# A nanobody interface on a Spo0A C-terminal domain protein

An asparagine on a target helix lies at the heart of this site, meeting both backbone and side chains of the starting binder. The target is the sporulation initiation factor Spo0A C-terminal domain-containing protein from Fournierella sp., and the binder is a 124-residue nanobody. All complexes are modeled, and the binding outcomes drawn from them are predictions, not measurements.

Target sequence: MNIEREIFEELNRLGVPANLRGRDYIETAIELLMNVPGMGQQITRKLYPSVAKQYDTTPNRAERAIRHAVEVSWERGDPDTLRAYFGHTVRPTIKPTNSEYLCMVARRLAMRIDEGEG

Starting nanobody: QVQLQESGGGLVQPGGSLRLSCAASGRISSVALMGWFRQAPGKGREFVASIISLIGLTDYTDSVKGRFTISRDNAKNTMYLQMNNLKPEDTATYYCARGIGGYQGLRGGVPGHWGQGTQVTVSS

Backbone model:
């Protein structure tokens, strides 16, 4: 089982185009969220700077590129997939924040991989 | 997909040093959680050390802290375990692994692709 491949495939289902700059940033962000305990509570202080370090950019630019990719995902994503991730939130018809999007996807991927691995 | 191969084990006297290598057959992301495990005869596999190289995050089981150092050379697709001040209780087969299912999975010895490992024997 390849965690990077699982992230890649799920973002395809969520409607994030593979060619967006924010696509690479989201992939890295999700893997960090899955691999680093407590990272979900430190999105601005640690996650964006880490993504920015990986891609030689700034945290603000990383945040904006991720925000754009989340917007595209919300508009293009498979409705059943989006409902599975976000349909049980307090406001399921409202586009999630970067933090809500990234953390929910990371959490559900981690749970799915754990169930598959036992 | 990516295959991992351990090397660098051997026979060493107490107090000696060894450096283990884990060569990957393909690129592994700098944010991947990578680690070392060991299995002594008659015991289960136990976590030794882990690293996420992008952020310099390392973790070690208590019995090896201060003696073992995990590192990665991303350009060579290789992870290392420098083992200093070796003790008889460090005798084991050492395995490298990529974390599947995040941090919790790695520390629990997540089932996955385990190679043959590399034997480290510390004896007088």
């Amino acid at each position: 089982m390849n965690i990077e491949r699982e992230i890649f495939e799920e973002l395809n289902r969520l409607g994030v185009p593979a060619n967006l700059r924010g696509r690479d940033y989201i992939e890295t962000a999700i893997e960090l969220l899955m691999n680093v305990p407590g990272m979900g509570q430190q999105i601005t202080r640690k996650l964006y700077p880490s993504v920015a370090k990986q891609y030689d950019t700034t945290p603000n630019r990383a945040e904006r590129a991720i925000r754009h990719a989340v917007e595209v995902s919300w508009e293009r994503g498979d409705p059943d997939t989006l409902r599975a991730y976000f349909g049980h939130t307090v406001r399921p018809t409202i586009k999630p924040t970067n933090s809500e999007y990234l953390c929910m996807v990371a959490r559900r991927l981690a749970m799915r991989i754990d169930e598959g691995e036992g | 997909q990516v295959q991992l191969q351990e090397s660098g084990g051997g026979l060493v006297q107490p107090g000696g040093s060894l450096r283990l290598s884990c060569a990957a057959s393909g690129r592994i992301s700098s944010v991947a959680l990578m680690g070392w495990f060991r299995q002594a005869p008659g015991k289960g596999r136990e976590f030794v050390a882990s690293i996420i190289s992008l952020i310099g995050l390392t973790d070690y089981t208590d019995s090896v802290k201060g003696r073992f150092t995990i590192s990665r050379d991303n350009a060579k697709n290789t992870m290392y375990l420098q083992m200093n001040n070796l003790k008889p209780e460090d005798t084991a087969t050492y395995y490298c692994a990529r974390g599947i299912g995040g941090y919790q999975g790695l520390r629990g010895g997540v089932p996955g692709h385990w190679g043959q490992g590399t034997q480290v024997t510390v004896s007088s």

Numbering runs sequentially along each chain, without an antibody scheme. Initially, target Asn35 hydrogen-bonds to the backbone of binder Val31 and lies against binder Leu33 and Ile52. Binder Leu54 rests on target Lys53 and Gln54, while binder Arg98 forms salt bridges with target Glu4 and Glu31.

## The acidic patches and the target's Lys53–Gln54 surface

With I52V, R98K and V110R in place, predicted binding rises. In CDR2, Val52 meets target Val36, where isoleucine met Asn35. In CDR3, Lys98 keeps the salt bridge to target Glu4 but releases Glu31, which now hydrogen-bonds to binder Ser29. Binder Leu54 gains target Ser50, while Arg110, like the valine before it, only grazes target Glu117. The mutations share the credit, and all are carried forward.

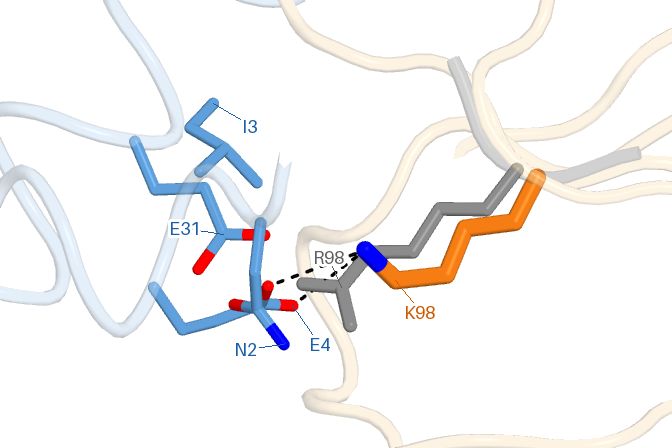
R98K beside target Glu4 and Glu31, with the old side chain gray, the new one orange and target residues blue. Each close-up shows one of several predicted models, with close polar atoms joined by dashes; some don't hold up in repeat predictions, and the text doesn't count them.

The candidate carrying A32W and I100V is predicted to be a far weaker binder than the best design so far. Binder Ala32 sits in CDR1 close to target Glu4, Glu31 and Asn35, and Ile100 in CDR3 leans on target Ile113. The mutant cannot be placed reliably, so crowding by tryptophan is only a plausible explanation.

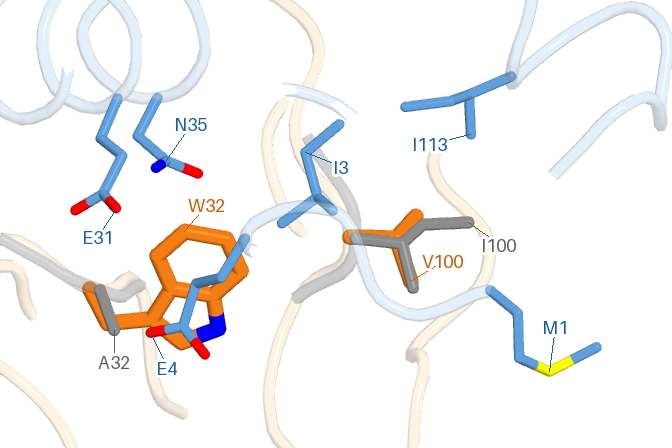
A32W and I100V with target Glu4, Glu31, Asn35 and Ile113.

The L54W and Y103N form performs far worse in the model than the best design so far. Leu54 covers target Ser50, Lys53 and Gln54, whereas tryptophan merely brushes Gln54. In CDR3, Asn103 gives up the tyrosine's contacts with target Arg107 and Ala110, and binder Ile55 also leaves target Val36. Poorer packing in both loops probably contributes.

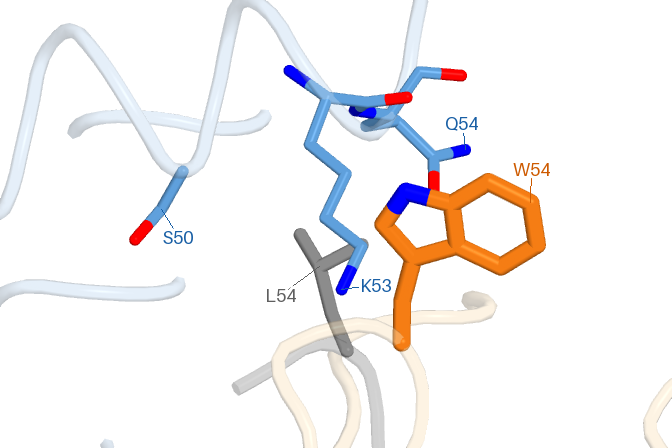
L54W with target Ser50, Lys53 and Gln54.

Together, S30Q and I100K are computed to be roughly binding-neutral. Lys100 stays against target Ile113 and adds salt bridges to Asp114 and Glu117, while binder Tyr103 gains contact with target Leu33 and Met34. In CDR1, however, Gln30 loses the serine's hydrogen bond to target Gln54. The effects may cancel, and neither mutation is kept.

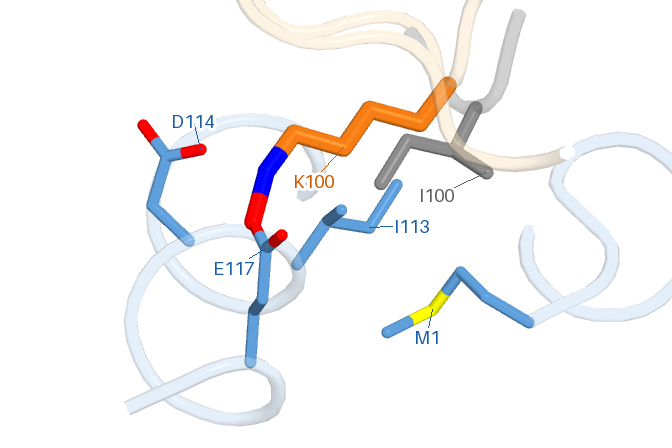
I100K with target Ile113, Asp114 and Glu117.

## Around target Met34, Asn35 and Val36

Under L33G and G102S, interaction with the target is expected to be strongly disfavored. Binder Ser102 and Tyr103 gain backbone hydrogen bonds with target Met34, but glycine at 33 removes the side chain that lay against target Asn35. CDR1 also loses the Ser29 bond to target Glu31 and the Val31 contact with target Thr28, suggesting that a loosened CDR1 outweighs the new bonds.

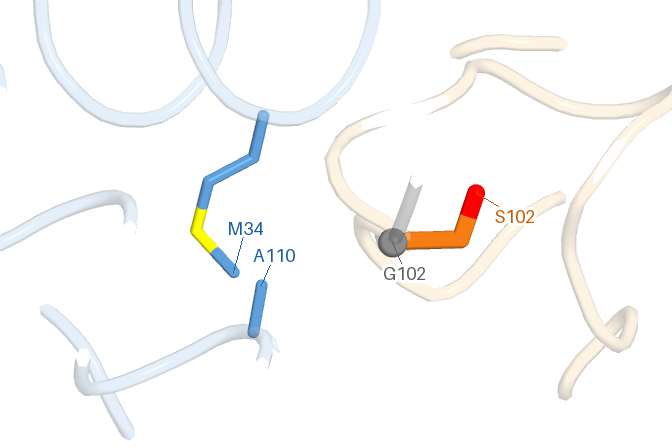
G102S with target Met34 and Ala110.

With V52A and L54I in place, predicted binding falls sharply, and no dependable bound arrangement emerges. Alanine may be too short to reach target Val36 as valine does. Isoleucine branches nearer the backbone than leucine and may fit less well over target Ser50, Lys53 and Gln54.

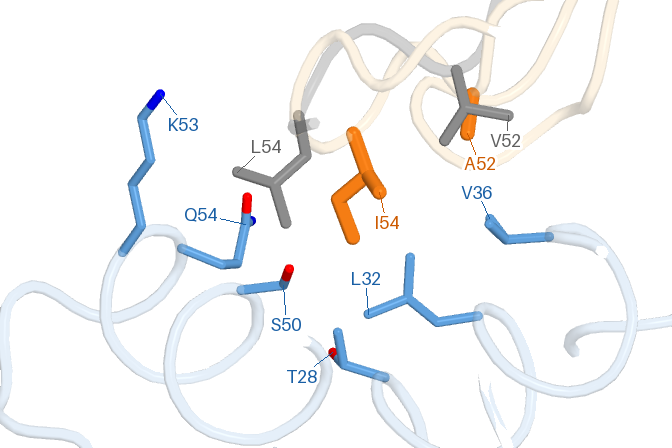
V52A and L54I with target Val36, Ser50, Lys53 and Gln54.

Built from the best design so far, the V52Q and G101A candidate is modeled as the weaker binder. Gln52 still touches target Val36, and Ala101 in CDR3 presses on target Ile3 and Met34, which glycine only skimmed. Yet the binder shifts, parting its Ser29 from target Glu31 and its Ile100 from target Ile113. Even an added methyl group may displace a closely seated loop, although glutamine could also be responsible.

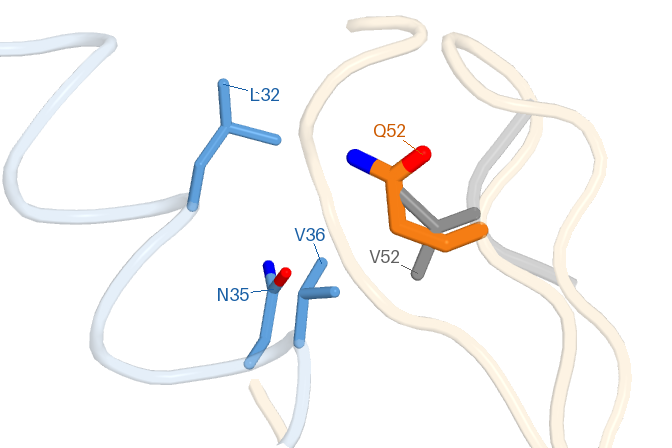
V52Q with target Leu32, Asn35 and Val36.

## The target's Glu31–Leu32 face and C-terminal helix

The S29Y and R110K form is predicted to perform worse than the best design so far. Tyr29 loses the serine's hydrogen bond to target Glu31 and finds no lasting partner. Lys110 lacks even the arginine's faint contact with target Glu117, and binder Tyr103 leaves target Ala110. New contacts from binder Leu54 to target Leu32 and from binder Ile100 to target Glu117 apparently do not compensate.

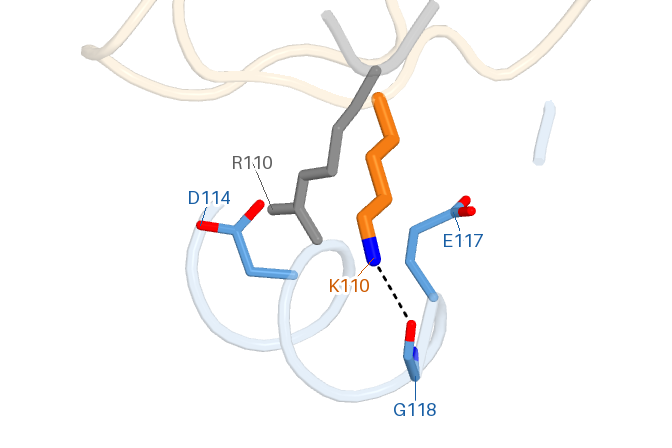
R110K with target Asp114, Glu117 and Gly118.

The pair I55V and P111A is a predicted gain for binding. In CDR2, Val55 draws back from target Leu32 and Val36, while CDR3 position 111 has no stable contact before or after. Elsewhere, binder Tyr103 trades target Ala110 for Pro37 and a backbone hydrogen bond with Met34. Binder Arg110 settles on target Glu117, though Ser29 loses its bond to target Glu31. Removing proline may let CDR3 reseat, and both mutations are carried forward.

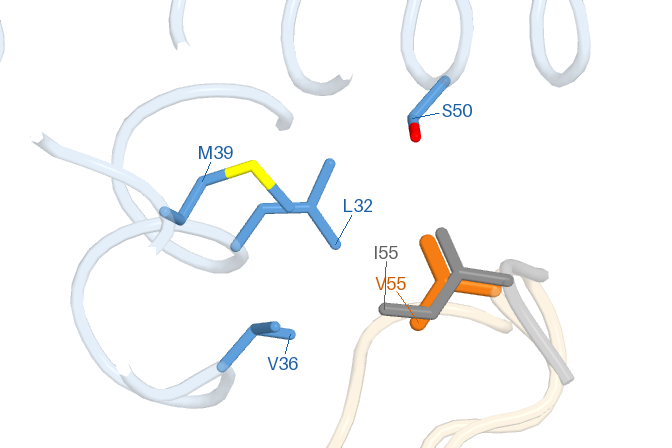
I55V with target Leu32, Val36 and Ser50.

Under V31K, L33S and L54E, the modeled interaction is heavily disfavored, and the binder finds no convincing position. The original side chains cover target Thr28, Glu31 and Leu32 (from Val31), Asn35 (from Leu33), and Ser50, Lys53 and Gln54 (from Leu54). Although the new charges look complementary to target Glu31 and Lys53, this surface seems to reward nonpolar packing.

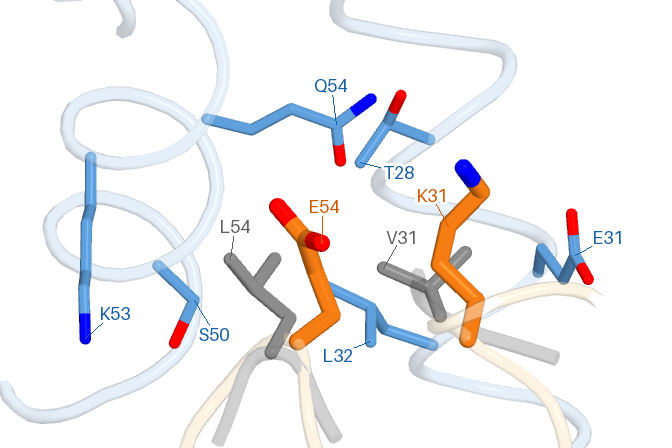
V31K and L54E with target Glu31, Leu32, Lys53 and Gln54.

With A32H and G112Q in place, computed binding drops steeply. His32 hydrogen-bonds to target Glu4 and Glu31, which alanine scarcely reached, and Gln112 in CDR3 meets target Asn2, where glycine only brushed Met1. Binder Val31 loses target Thr28, and binder Arg110 exchanges target Glu117 for the Ile113 backbone. These contacts do not explain so large a loss.

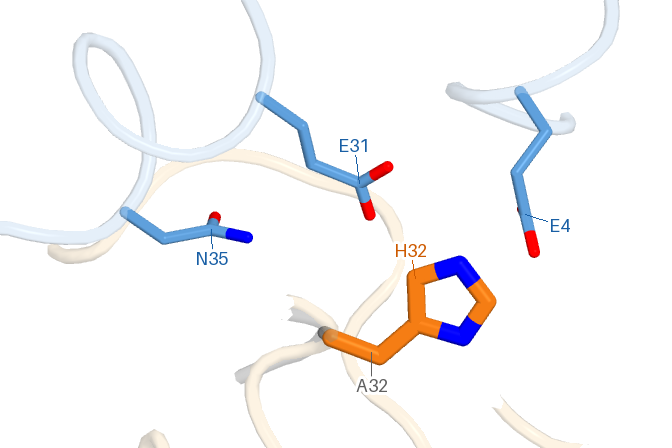
A32H with target Glu4, Glu31 and Asn35.

## CDR3 between target Ile3 and Met34

The I100G and G105A candidate is predicted to bind more strongly than the best design so far. Position 100 gives up side-chain contact with target Met1, Ile113 and Glu117, and its backbone instead hydrogen-bonds to that of target Ile3. Glycine plausibly permits this closer approach. Ala105 lightly touches target Asp114, where glycine had no regular partner, and binder Tyr103 gains target Asn35. Both mutations are carried forward.

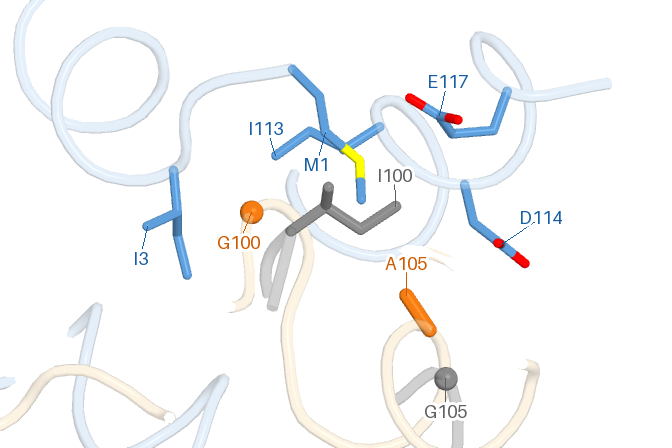
I100G and G105A with target Ile3, Ile113, Asp114 and Glu117.

The K98R, G100V and G101P form performs far worse in the model than the best design so far. Arg98 preserves the salt bridge to target Glu4 and Pro101 rests on target Ile3, but Val100 lacks the backbone bond to Ile3. Despite new hydrogen bonds to target Asn35 and Asp114, binder Tyr103 loses its bond to target Met34, and binder Leu33 and Leu57 leave target Asn35 and Val36. Replacing the glycines with restrictive residues probably distorts the loop.

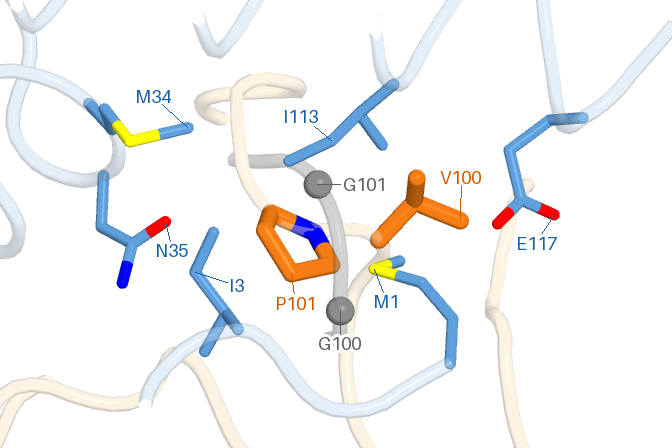
G100V and G101P with target Ile3, Met34, Asn35 and Ile113.

The combination of L33M, L54A and G101N is a large predicted loss for binding, with no trustworthy complex to inspect. Methionine may fit target Asn35 less well than leucine, and alanine would cover less of target Lys53 and Gln54. Asparagine may crowd the space where binder Gly101 passes target Ile3, Met34 and Ile113.

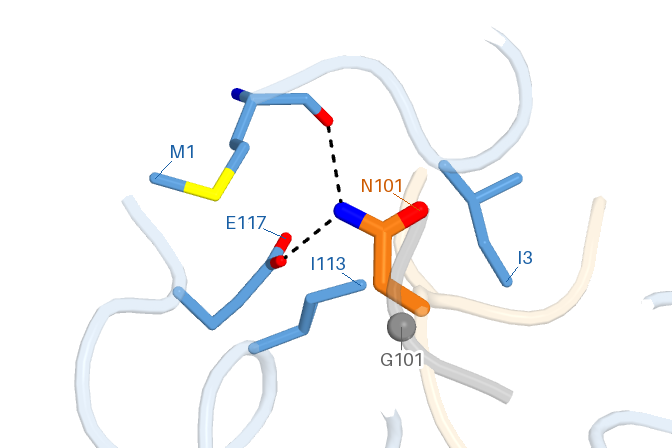
G101N with target Met1, Ile3 and Ile113.

Under Y103M and G112W, the interaction is expected to be much less favorable. Met103 retains target Pro37 but loses the tyrosine's contact with Asn35 and backbone bond with Met34. Trp112 lies on target Met1 and Ile113, far more contact than glycine made, yet binder Gly100 loses its bond to target Ile3. The added nonpolar surface seems a poor substitute for backbone pairing.

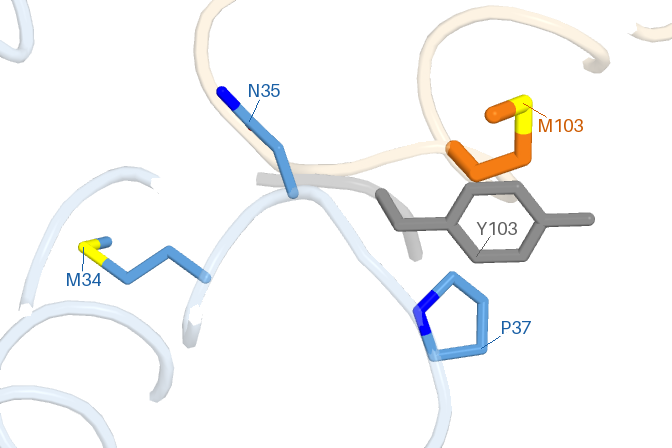
Y103M with target Met34, Asn35 and Pro37.

With L54F and G102D in place, predicted binding falls. Phe54 keeps target Lys53 and Gln54 but lacks leucine's contact with Ser50 and backbone hydrogen bond to Lys53. Asp102, like glycine, hardly engages the target, so its charge appears unpaired. Binder Ser29 gains bonds to target Glu4 and Glu31, but Gly100 loses its bond to target Ile3 and Tyr103 leaves target Asn35.

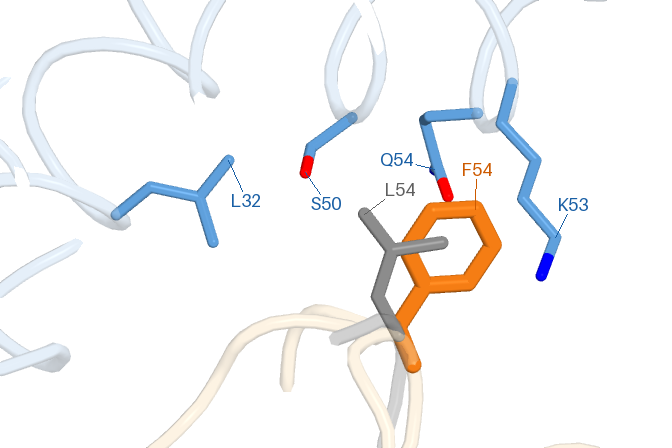
L54F with target Ser50, Lys53 and Gln54.

The G102W and Y103V candidate is computed to be a much weaker binder than the best design so far. Val103 preserves the tyrosine's contacts with target Met34, Asn35 and Pro37, and Trp102 adds contacts with target Ala110 and Asp114. However, the bond between binder Gly100 and target Ile3 disappears again, perhaps because the bulky ring moves the loop.

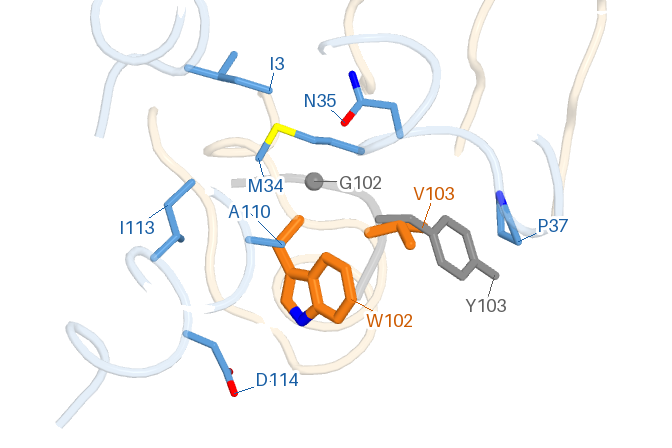
G102W and Y103V with target Met34, Pro37, Ala110 and Asp114.

The G100V and A111P form is predicted to perform worse than the best design so far. Val100 touches target Met1 instead of pairing with the Ile3 backbone, and Pro111 loses alanine's glancing contact with target Met1. A new hydrogen bond from binder His113 to the target's Met1 backbone apparently cannot offset these changes, consistent with a preference for a less constrained CDR3.

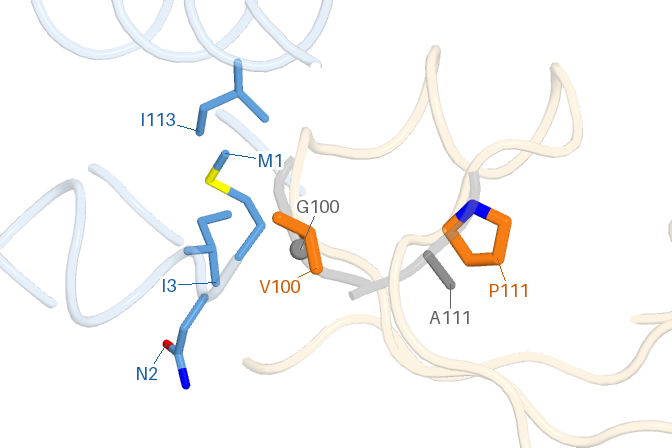
G100V and A111P with target Met1, Asn2, Ile3 and Ile113.

## The whole interface

The best design overall is the candidate that introduces I100G and G105A, retaining I52V, I55V, R98K, V110R and P111A. Its predicted binding is far better than that of the start, and its interface is modeled with confidence.

Final nanobody: QVQLQESGGGLVQPGGSLRLSCAASGRISSVALMGWFRQAPGKGREFVASIVSLVGLTDYTDSVKGRFTISRDNAKNTMYLQMNNLKPEDTATYYCAKGGGGYQALRGGRAGHWGQGTQVTVSS

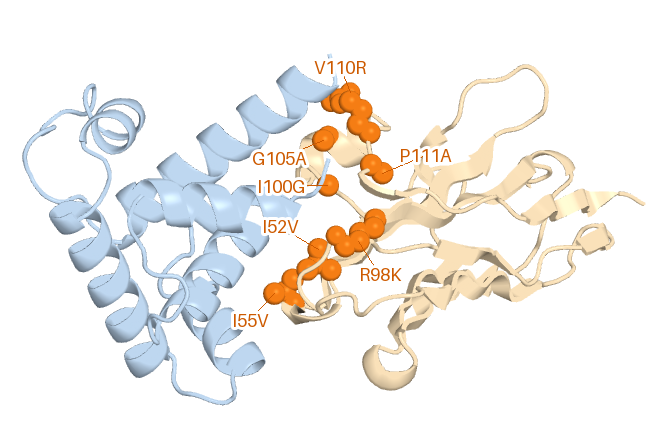
The final complex, with the target pale blue, the binder pale orange and side chains that differ from the start as orange spheres.

Because mutations always arrive together, preferences at single positions remain inferences. In CDR1 and CDR2, the predictions favor aliphatic side chains: Val31 on target Glu31 and Leu32, Leu33 on target Asn35, Val52 and Leu57 on target Val36, and Leu54 across target Ser50, Lys53 and Gln54. Every candidate that replaces binder Leu33 or Leu54 fares worse. Polar support comes from Ser30, hydrogen-bonded to target Gln54, and from the positively charged Lys98 and Arg110, paired with target Glu4 and Asp114.

In CDR3, the predictions favor glycines at 100 to 102 and tyrosine at 103, an arrangement that pairs the binder's backbone with target Ile3 and Met34 and places Tyr103 against target Asn35 and Pro37. They argue against bulk at binder positions 32 and 112, proline at 101 or 111, charged replacements for the aliphatic contacts, and side-chain contacts gained at the expense of that backbone pairing.